# Reading the bL21 surface: an antibody, one mutation at a time

The target is bL21, a protein of the large subunit of the bacterial ribosome, where it binds ribosomal RNA. The sequence used may be one domain of it.

Target sequence: MYAIIETGGKQYRVSEGDTLYIEKLPAQPDETVEIDRVLALVDGDSVKIGSPLVDGARVVLKVVRHGRGKKIIVFKYKAKKNYRRKQGHRQAFTQVTVEKIEA

The binder is an antibody Fv, a heavy-chain and a light-chain variable domain.

Starting binder: VH: EVKLVESGGDLVKPGGSLKLSCAASGFTFSSYVMSWVRQTPDKRLEWVATIFKEGKVKYYPDSVKGRFTISRDNAKNTLYLQIDSLKSEDTAIYFCARLFRNVVMDYWGQGTSVTVSS VL: DIVMTQSPATLSVTPGDRVSLSCRASQTVIENVHWYQQKSHESPRLLIKFADELESGIPSRFSGSGSGSDFTLSINSVEPEDVGVYYCQNSVGYPYTFGGGTKLEIK

Co-folded model of the target and the binder:
């Protein structure tokens, strides 16, 4: 079974027990966060599509830590066109584990 | 005081089966993700199973998938590892571990020894 | 699978020495590296979590550093009780993998 959730302006496919690196949440490490923006639930042949949200569904996340990912470099293909300086920028993230998908 | 005590290790023949137990005390067992990790005779550590709090969600590496089954009884504060189709490569000390924030093994048991020999 | 490579395999030191143990991941693990100490005939003990966070109850002479794929465990003044094998472990995703260990010995 998996769900499609929306948080921080992005969508994620999640299954129970998954580790994800998502847009930073305003929660502390070791806290749980409930995501009620569930766009779809898929369980084998059973599919529920939200209109826009699946009613009564939620996903419980455990916050592991916050951090920064790989540097994002505005790069060569576009730089040929615009002569921009290379800049390193790391995206802030929250590492979570999926505790439970509730339908 | 957090305490994890493994048992059930034995000398078994190849193709045999064994069930390991881990008795937990000193914390709310049902609130923690738990793992099994083994240490082979060459002292290497290998993660072999993880089970989530309600006992439904389980993970294994490819080396043991299909032969090992992790389970838990939250009412008895006990973690289990069923080991089937034993191979000589499964010879190891088996530790249970508690996971801090679902990912960090912050407490380990003393281990139970499994030997697979003809 | 992410391979964690530790070096050196064995490190022989004198008490009071500052030592550094290396752990290198085959691909980025960000800061999802944990360090464990295993003394002779004991189970592993957590020392450092998430590359640089000292576990409660661990002496302050231990510290961790690194990010991405290169990590270091440091002991700023080795004591005789620090003899043992040190393992790093990735938890960026499944499977979790351990390094081969560094054995710390006293001369």
């Amino acid at each position: 079974m998996y769900a499609i959730i929306e948080t921080g302006g992005k969508q994620y496919r999640v299954s129970e027990g998954d580790t994800l690196y998502i847009e930073k949440l305003p929660a502390q490490p070791d806290e749980t966060v409930e995501i009620d923006r569930v766009l779809a639930l898929v369980d084998g042949d059973s599919v529920k599509i939200g209109s826009p949200l699946v009613d009564g569904a939620r996903v419980v996340l455990k916050v592991v830590r916050h951090g920064r990912g790989k540097k994002i470099i505005v790069f060569k293909y576009k730089a040929k066109k615009n002569y921009r300086r290379k800049q390193g920028h790391r995206q802030a993230f929250t590492q979570v584990t999926v505790e439970k998908i509730e339908a | 005081e957090v305490k994890l005590v493994e048992s059930g290790g034995d000398l078994v023949k190849p193709g045999g089966s064994l069930k390991l137990s881990c008795a937990a005390s000193g914390f709310t067992f049902s609130s923690y993700v738990m793992s099994w990790v083994r240490q082979t005779p060459d002292k290497r550590l290998e993660w072999v199973a993880t089970i989530f709090k309600e006992g439904k969600v389980k993970y294994y590496p490819d080396s043991v998938k299909g032969r090992f089954t992790i389970s838990r009884d939250n009412a008895k504060n006990t973690l289990y590892l069923q080991i089937d189709s034993l191979k000589s490569e499964d010879t190891a000390i088996y530790f249970c571990a508690r996971l801090f924030r679902n990912v960090v093994m912050d407490y380990w048991g003393q281990g139970t020894s499994v030997t697979v020999s003809s | 699978d992410i391979v964690m490579t530790q070096s050196p395999a064995t490190l022989s030191v004198t008490p009071g020495d500052r030592v550094s143990l290396s752990c290198r991941a085959s691909q980025t693990v960000i800061e999802n590296v944990h360090w464990y100490q295993q003394k002779s005939h004991e189970s592993p003990r957590l020392l450092i979590k998430f590359a640089d966070e000292l576990e409660s109850g661990i002496p302050s002479r231990f510290s961790g550093s690194g990010s991405g794929s290169d990590f270091t465990l440091s002991i700023n003044s080795v004591e005789p009780e620090d003899v043992g094998v040190y393992y790093c472990q990735n938890s960026v995703g499944y499977p979790y993998t351990f390094g081969g260990g560094t054995k710390l010995e006293i001369k």

Residues are numbered sequentially along each chain shown. Everything here, structures and outcomes alike, is computed by a model scoring the interface; nothing is measured.

The site lies mostly on strands and mixes several chemistries. The target offers acids (E16, D18, D30, E99), bases (K62, R65, K100) and greasy or aromatic patches (Y21, V64, F93). In the starting model, heavy-chain CDR-H2 covers E16 to D18 and reaches E99 and K100. CDR-H3 sits on P29, D30, V64 and T97. The light chain gathers around Y21, R65, F93 and Q95.

Each round modifies the running best, which changes only when a variant is predicted to beat it.

## Light-chain S91G

Q: What would you expect if light-chain S91G were applied to the binder and then modelled against the target?

A: Expect stronger binding, probably; G91 joins the running best. Position 91 is in CDR-L3, and serine and glycine alike come only lightly near the target's Y21 and Q95. Elsewhere, the backbone of light-chain I30 gains an H-bond to R65, while light-chain E31 loses its salt bridge with R65 and heavy-chain K53 stops packing on E99. These mixed changes don't explain the gain.

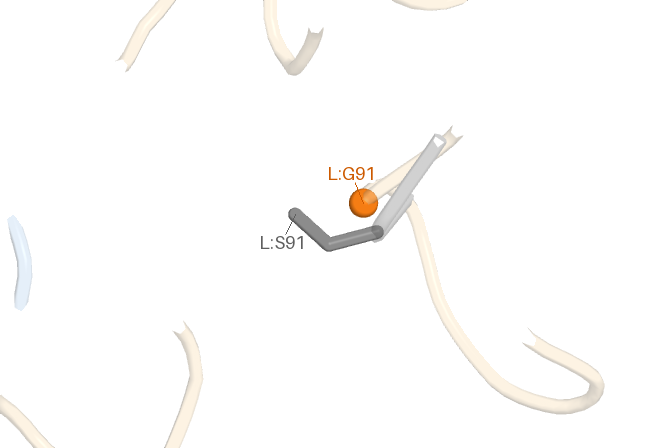
Light-chain S91G, with the old binder laid onto the new pose: old side chain gray, new one orange, target blue, though no target residue is close enough to be drawn. Each close-up shows one of several predicted models, with close polar atoms joined by dashes; a bond that most other predictions lack is treated as absent in the text.

## Light-chain I30L/N32S

Q: If the binder also carried light-chain I30L/N32S, would its binding to the target get stronger?

A: Yes, it would get stronger, by prediction, and both mutations are carried forward. They sit in CDR-L1. L30 does what I30 did, packing on the target's Y21 and F93 with a backbone H-bond to R65. N32 H-bonds to Y21 and Q95; the shorter S32 keeps Y21 but trades Q95 for R65. Heavy-chain R101 also gains a salt bridge with D30. The two mutations arrive together, so neither can claim the credit.

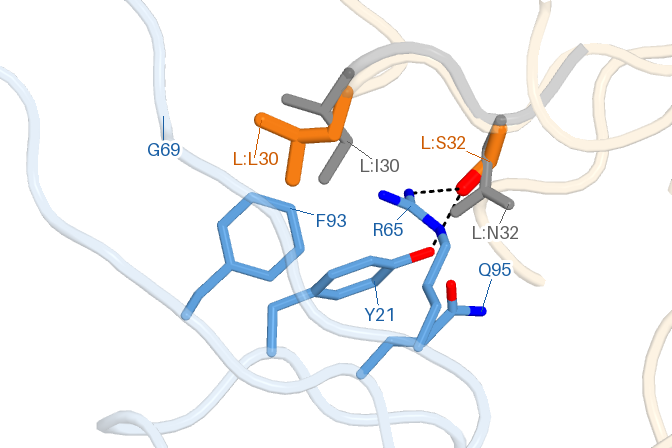
Light-chain I30L/N32S beside the target's Y21, R65, G69, F93 and Q95.

## Light-chain L30F/S32T

Q: Could light-chain L30F/S32T give the binder a tighter hold on the target?

A: No, a looser hold is predicted, and the running best keeps L30 and S32. F30 still packs on the target's Y21 and F93 and keeps its backbone H-bond to R65. T32 holds R65 but loses the H-bond to Y21, and heavy-chain R101 loses its salt bridge with D30. Both new side chains are larger than the old, so crowding may contribute, but the pair can't be separated.

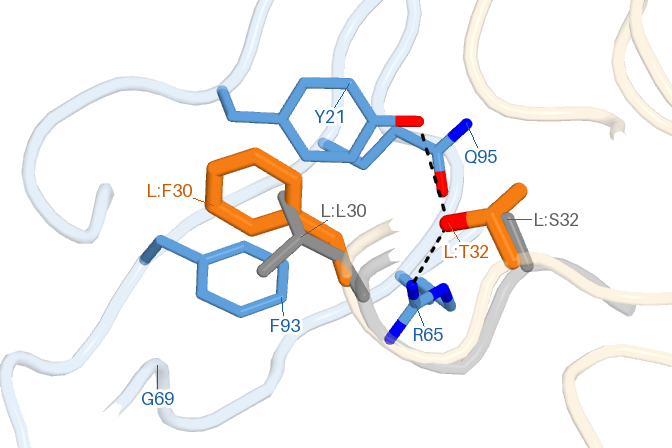
Light-chain L30F/S32T beside the target's Y21, R65, G69, F93 and Q95.

## Heavy-chain N102Y, light-chain T28W

Q: What would you expect if heavy-chain N102Y and light-chain T28W were applied together?

A: Expect much weaker binding, likely; the running best is unchanged. In CDR-H3, N102 H-bonds to the target's T97 and E99 and packs on T97. T28, in CDR-L1, has no lasting contact to lose. With both mutations, the model can't place the binder reliably. Each swaps a modest side chain for a bulky aromatic one, which may be hard to fit, but the shares of blame stay unknown.

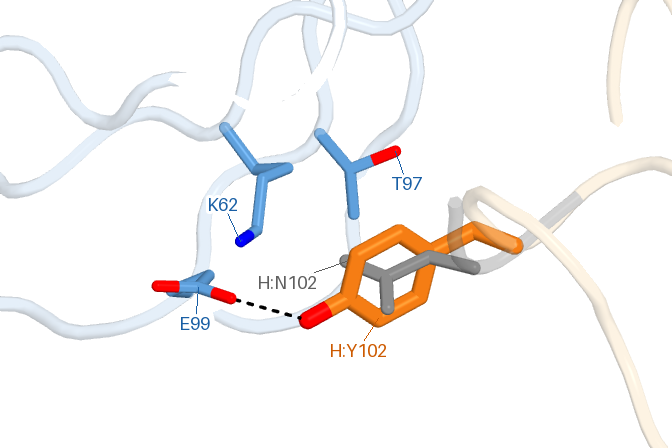
Heavy-chain N102Y beside the target's K62, T97 and E99.

## Heavy-chain F52T, light-chain Y94D

Q: If the binder carried heavy-chain F52T and light-chain Y94D, would its binding get stronger?

A: No, it would weaken instead, and by a wide margin in the model. The running best stays. F52, in CDR-H2, packs on the target's G17, and Y94, in CDR-L3, lightly meets the same glycine. The variant has no dependable modelled pose. Both mutations give up an aromatic ring for something smaller and polar, which probably costs contact surface around G17.

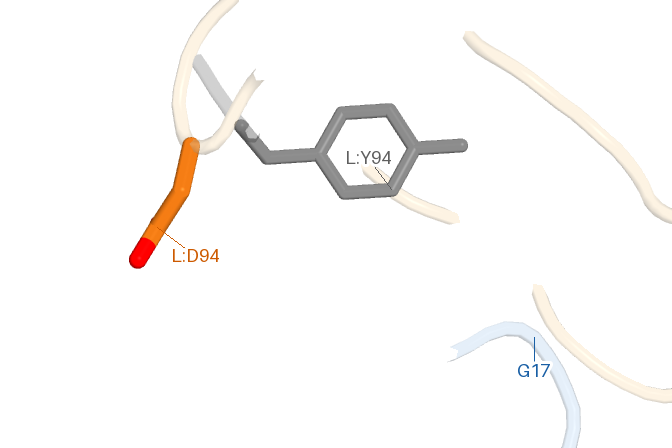
Light-chain Y94D beside the target's G17, with the variant laid onto the earlier design's pose.

## Heavy-chain R101I, light-chain F50L

Q: Could heavy-chain R101I with light-chain F50L give the binder a tighter hold?

A: No, a far looser hold is predicted, so neither is kept. In CDR-H3, R101 packs on the target's P29, D30 and V64, forms a salt bridge with D30 and H-bonds to the backbone of V64. In CDR-L2, F50 packs on V64 and R65. The variant's placement is too uncertain to read. Isoleucine has no charge or H-bonding group to replace arginine's, a plausible part of the loss, though F50L may add to it.

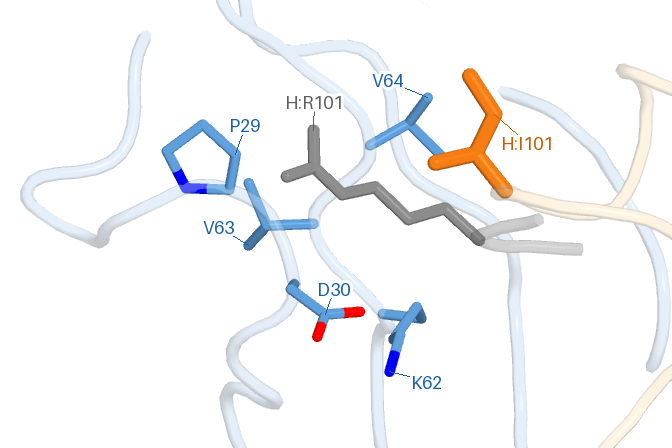
Heavy-chain R101I beside the target's P29, D30, K62, V63 and V64, with the variant laid onto the earlier design's pose.

## Heavy-chain K53Y/Y59H

Q: What would you expect from heavy-chain K53Y/Y59H, both in CDR-H2?

A: Expect much weaker binding, likely, with the running best untouched. K53 has a salt bridge with the target's E99 but sits near the like-charged K62; Y53 H-bonds to E99 and packs on it. Y59 H-bonds to D18 and the backbone of E16 and packs on G17, whereas H59 only grazes E16 and G17. Light-chain S32 gains an H-bond to Q95, and heavy-chain R101 loses its salt bridge with D30. The faded contacts at 59 may matter most, but the pairing leaves that open.

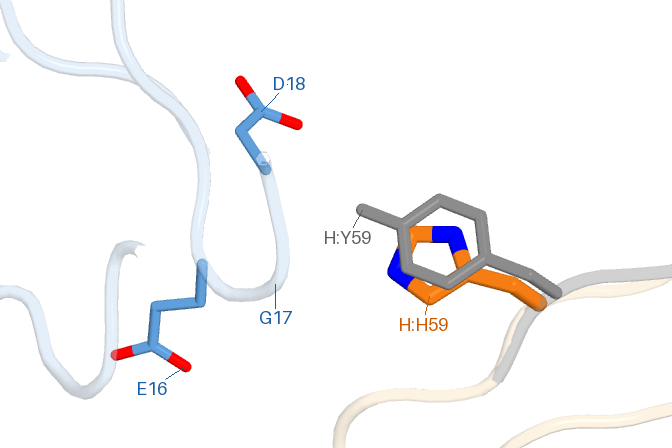
Heavy-chain Y59H beside the target's E16, G17 and D18.

## Light-chain S32G

Q: If the binder carried light-chain S32G alone, would its binding get stronger?

A: No, it would weaken instead, and severely, according to the model. S32 stays. Its H-bonds run to the target's Y21 and R65. Glycine has no side chain with which to make them, which probably explains much of the drop, although the variant's own pose is too unsure to confirm it. Here a single mutation does isolate the position.

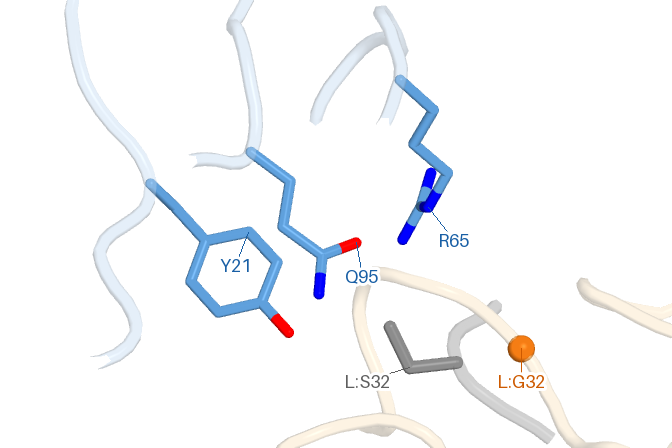
Light-chain S32G beside the target's Y21, R65 and Q95, with the variant laid onto the earlier design's pose.

## Heavy-chain Y59Q/R101N

Q: Could heavy-chain Y59Q/R101N give the binder a tighter hold on the target?

A: No, a much looser hold is the prediction, and the running best stands. Y59 serves E16, G17 and D18 of the target, while R101 serves P29, D30 and V64. The model finds no trustworthy placement with both replaced. Asparagine is shorter than arginine and uncharged, so it probably can't do the same work near D30, but Y59Q is equally under suspicion.

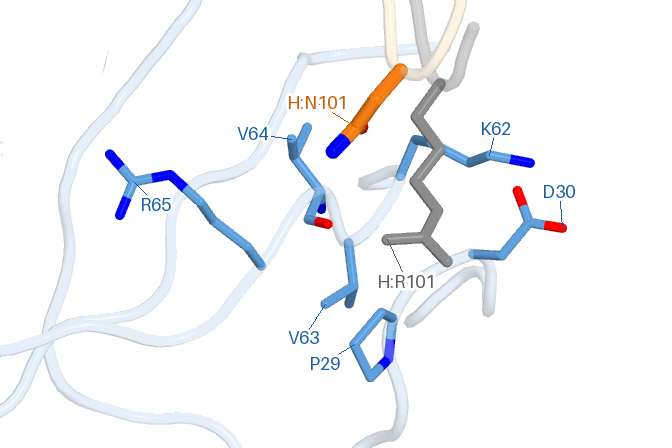
Heavy-chain R101N beside the target's P29, D30, K62, V63, V64 and R65, with the variant laid onto the earlier design's pose.

## Light-chain S32W/G91W

Q: What would you expect if light-chain S32W/G91W were applied to the binder?

A: Expect much weaker binding, likely; S32 and G91 remain. S32 H-bonds to the target's Y21 and R65, and G91 lies lightly against Y21. Two of the smallest residues become the largest one, and no pose emerges that can be relied on. Crowding is the likely reason, though the round can't say at which position.

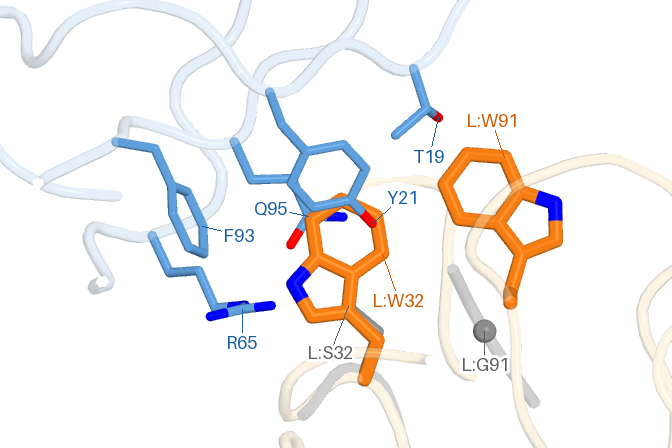
Light-chain S32W/G91W beside the target's T19, Y21, R65, F93 and Q95, with the variant laid onto the earlier design's pose.

## Heavy-chain K53N/Y59Q

Q: If the binder carried heavy-chain K53N/Y59Q, would its binding get stronger?

A: No, it would weaken instead, by a large predicted margin, and the running best holds. N53 has no lasting contact, so the salt bridge with the target's E99 is gone. Q59 H-bonds to the backbone of G17 and packs there, but loses E16 and D18. The whole pose shifts: heavy-chain R101 loses its salt bridge with D30, and light-chain V92 its backbone H-bond to Y21. Losing the lysine's charge opposite E99 may contribute.

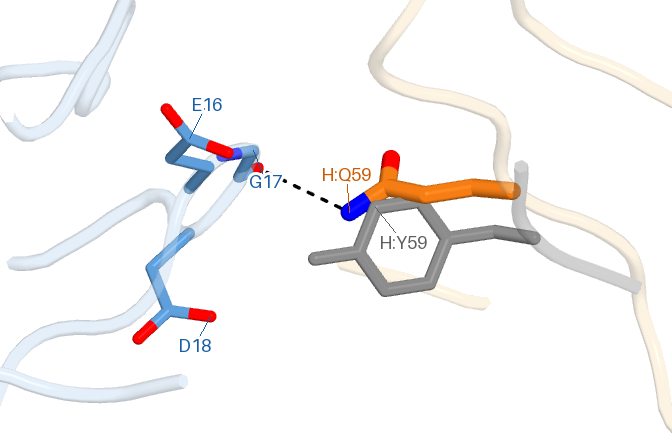
Heavy-chain Y59Q beside the target's E16, G17 and D18.

## Light-chain Y94A

Q: Could light-chain Y94A, on its own, give the binder a tighter hold?

A: No, a looser hold is predicted, and Y94 stays. The tyrosine's light touch on the target's G17 disappears with alanine, and heavy-chain R101 loses its salt bridge with D30. The smaller side chain probably leaves some surface uncovered, but such slight contact explains the result only in part.

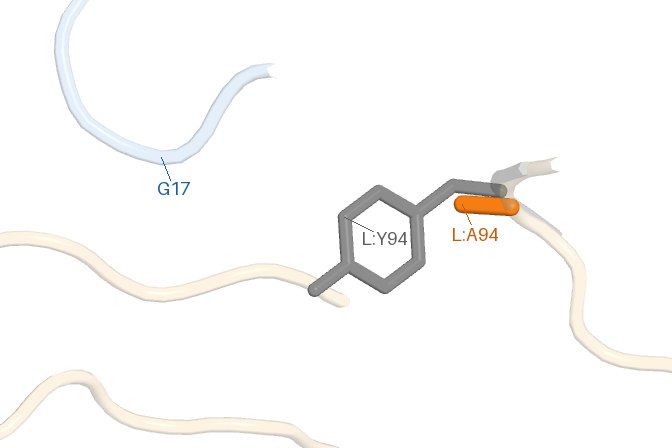
Light-chain Y94A beside the target's G17.

## Heavy-chain Y59K, light-chain V92R

Q: What would you expect if heavy-chain Y59K and light-chain V92R were applied together?

A: Expect stronger binding, probably; both mutations enter the running best. K59 keeps the H-bond to the backbone of the target's E16 and the packing on G17, and turns the H-bond to D18 into a salt bridge. In CDR-L3, R92 keeps V92's backbone H-bond to Y21 and its packing there. Heavy-chain R101 loses its salt bridge with D30, yet the prediction still improves. Opposite charges at K59 and D18 may help, but V92R could share the credit.

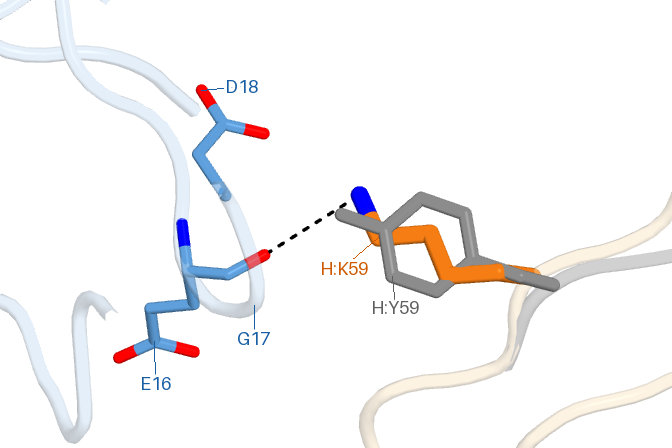
Heavy-chain Y59K beside the target's E16, G17 and D18.

## Heavy-chain R101Y

Q: If the binder carried heavy-chain R101Y alone, would its binding get stronger?

A: No, it would weaken instead, and greatly, in the model's view. R101 stays. Y101 still packs on the target's P29, D30 and V64, but the H-bond to the backbone of V64 is lost. Packing alone seems not to be enough here; the loss of that bond, and of a positive charge near D30, probably matters.

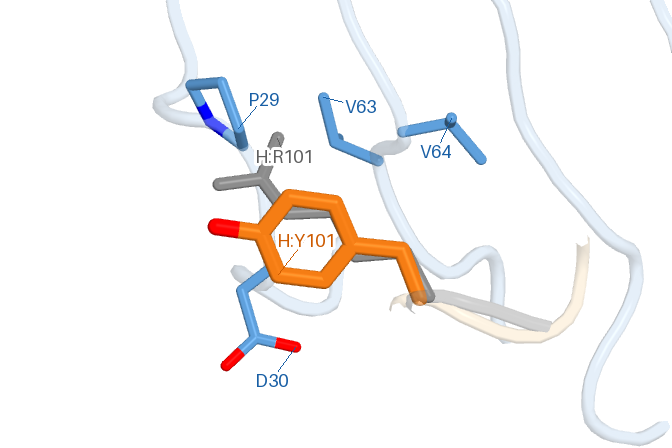
Heavy-chain R101Y beside the target's P29, D30, V63 and V64.

## Heavy-chain R101V, light-chain F50I

Q: Could heavy-chain R101V with light-chain F50I give the binder a tighter hold?

A: No, a far looser hold is expected, and the running best is unchanged. R101 packs on the target's P29, D30 and V64 and H-bonds to the backbone of V64; F50 packs on V64 and R65. The variant can't be placed with any certainty. Valine is short and can't replace arginine's H-bond, a likely factor, while the part played by F50I stays hidden.

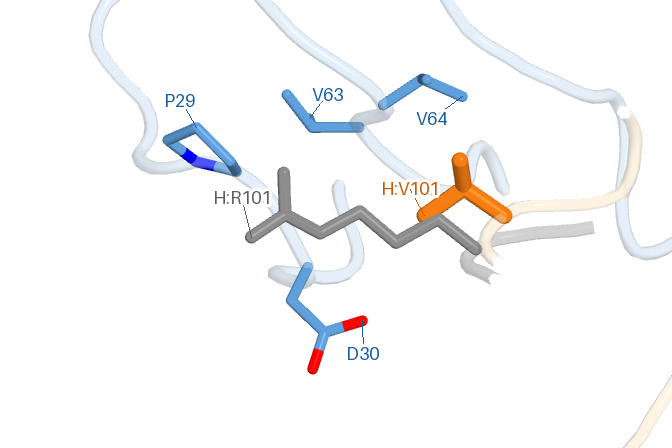
Heavy-chain R101V beside the target's P29, D30, V63 and V64, with the variant laid onto the earlier design's pose.

## Heavy-chain V103Q

Q: What would you expect from heavy-chain V103Q, a single mutation in CDR-H3?

A: Expect much weaker binding, likely; V103 is retained. It packs on the target's V64, one greasy side chain against another. Glutamine is longer and polar, so it probably suits that contact poorly, and the model no longer offers a firm pose.

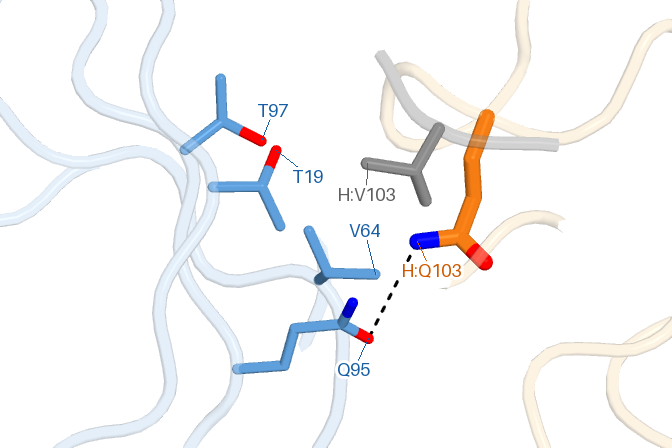
Heavy-chain V103Q beside the target's T19, V64, Q95 and T97.

## Light-chain L30R/G91I

Q: If the binder carried light-chain L30R/G91I, would its binding get stronger?

A: No, it would weaken instead, the model predicts, and neither mutation is kept. L30 packs on the target's Y21, G69 and F93, with a backbone H-bond to R65; R30 keeps only Y21. I91 lies lightly near T19 and Q95. Light-chain S32 loses R65, and R92 loses Y21 altogether. New contacts appear, including a salt bridge from light-chain E31 to R65, but don't make up the difference. Charged arginine is probably a poor stand-in for leucine beside F93, though G91I may also do harm.

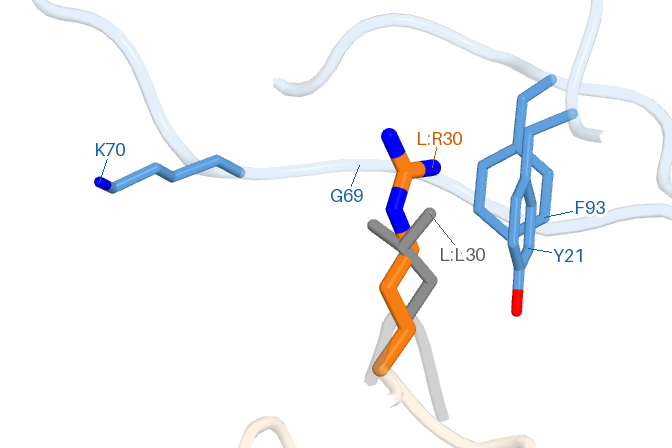
Light-chain L30R beside the target's Y21, G69, K70 and F93.

## The design that stands

The overall best carries heavy-chain Y59K and light-chain I30L, N32S, S91G and V92R. It is predicted to bind far better than the starting design, with a confidently modelled interface. Whether it binds in reality is unknown.

Final binder: VH: EVKLVESGGDLVKPGGSLKLSCAASGFTFSSYVMSWVRQTPDKRLEWVATIFKEGKVKKYPDSVKGRFTISRDNAKNTLYLQIDSLKSEDTAIYFCARLFRNVVMDYWGQGTSVTVSS VL: DIVMTQSPATLSVTPGDRVSLSCRASQTVLESVHWYQQKSHESPRLLIKFADELESGIPSRFSGSGSGSDFTLSINSVEPEDVGVYYCQNGRGYPYTFGGGTKLEIK

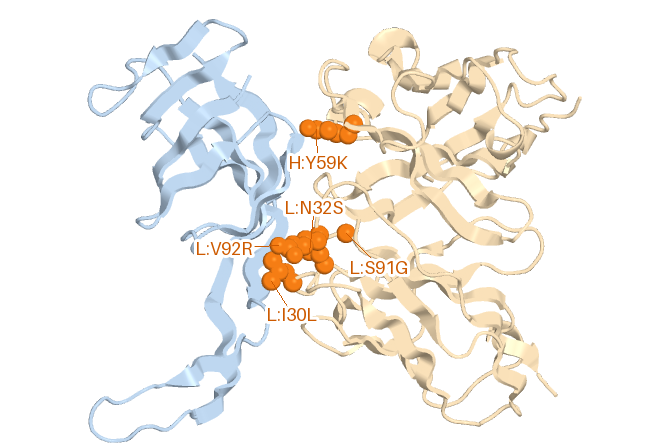
The whole final complex, with the target pale blue, the binder pale orange and the side chains that differ from the start shown as orange spheres.

## What this target wants from a binder

The predictions favor an arginine at heavy-chain 101, against P29, D30 and V64. Tyrosine fails there alone, and isoleucine, asparagine and valine fail in pairs. The salt bridge with D30 seems optional, since the best design lacks it. Next door, V103 should stay greasy for V64, and N102 is best left to H-bond with T97 and E99, though its only test came in a pair.

In CDR-H2, position 59 wants a side chain that reaches E16, G17 and D18. Tyrosine serves and lysine looks better, while histidine and glutamine do poorly, all in paired tests. Keeping K53 opposite E99 and F52 on G17 is also favored, with the same doubt.

On the light chain, position 30 wants a greasy, medium-sized side chain against Y21 and F93; leucine is the present choice. Position 32 wants a small side chain that can H-bond: glycine alone fails badly, and threonine and tryptophan fail in company. Glycine suits 91, where larger residues fared worse in pairs. Y94 is worth keeping, and F50 probably is too. R92 is acceptable, but its own contribution is untested.

What to avoid, then, is bulk where the fit is close, polar groups against V64, and the loss of side chains that pair with the target's acids or H-bond to its strands.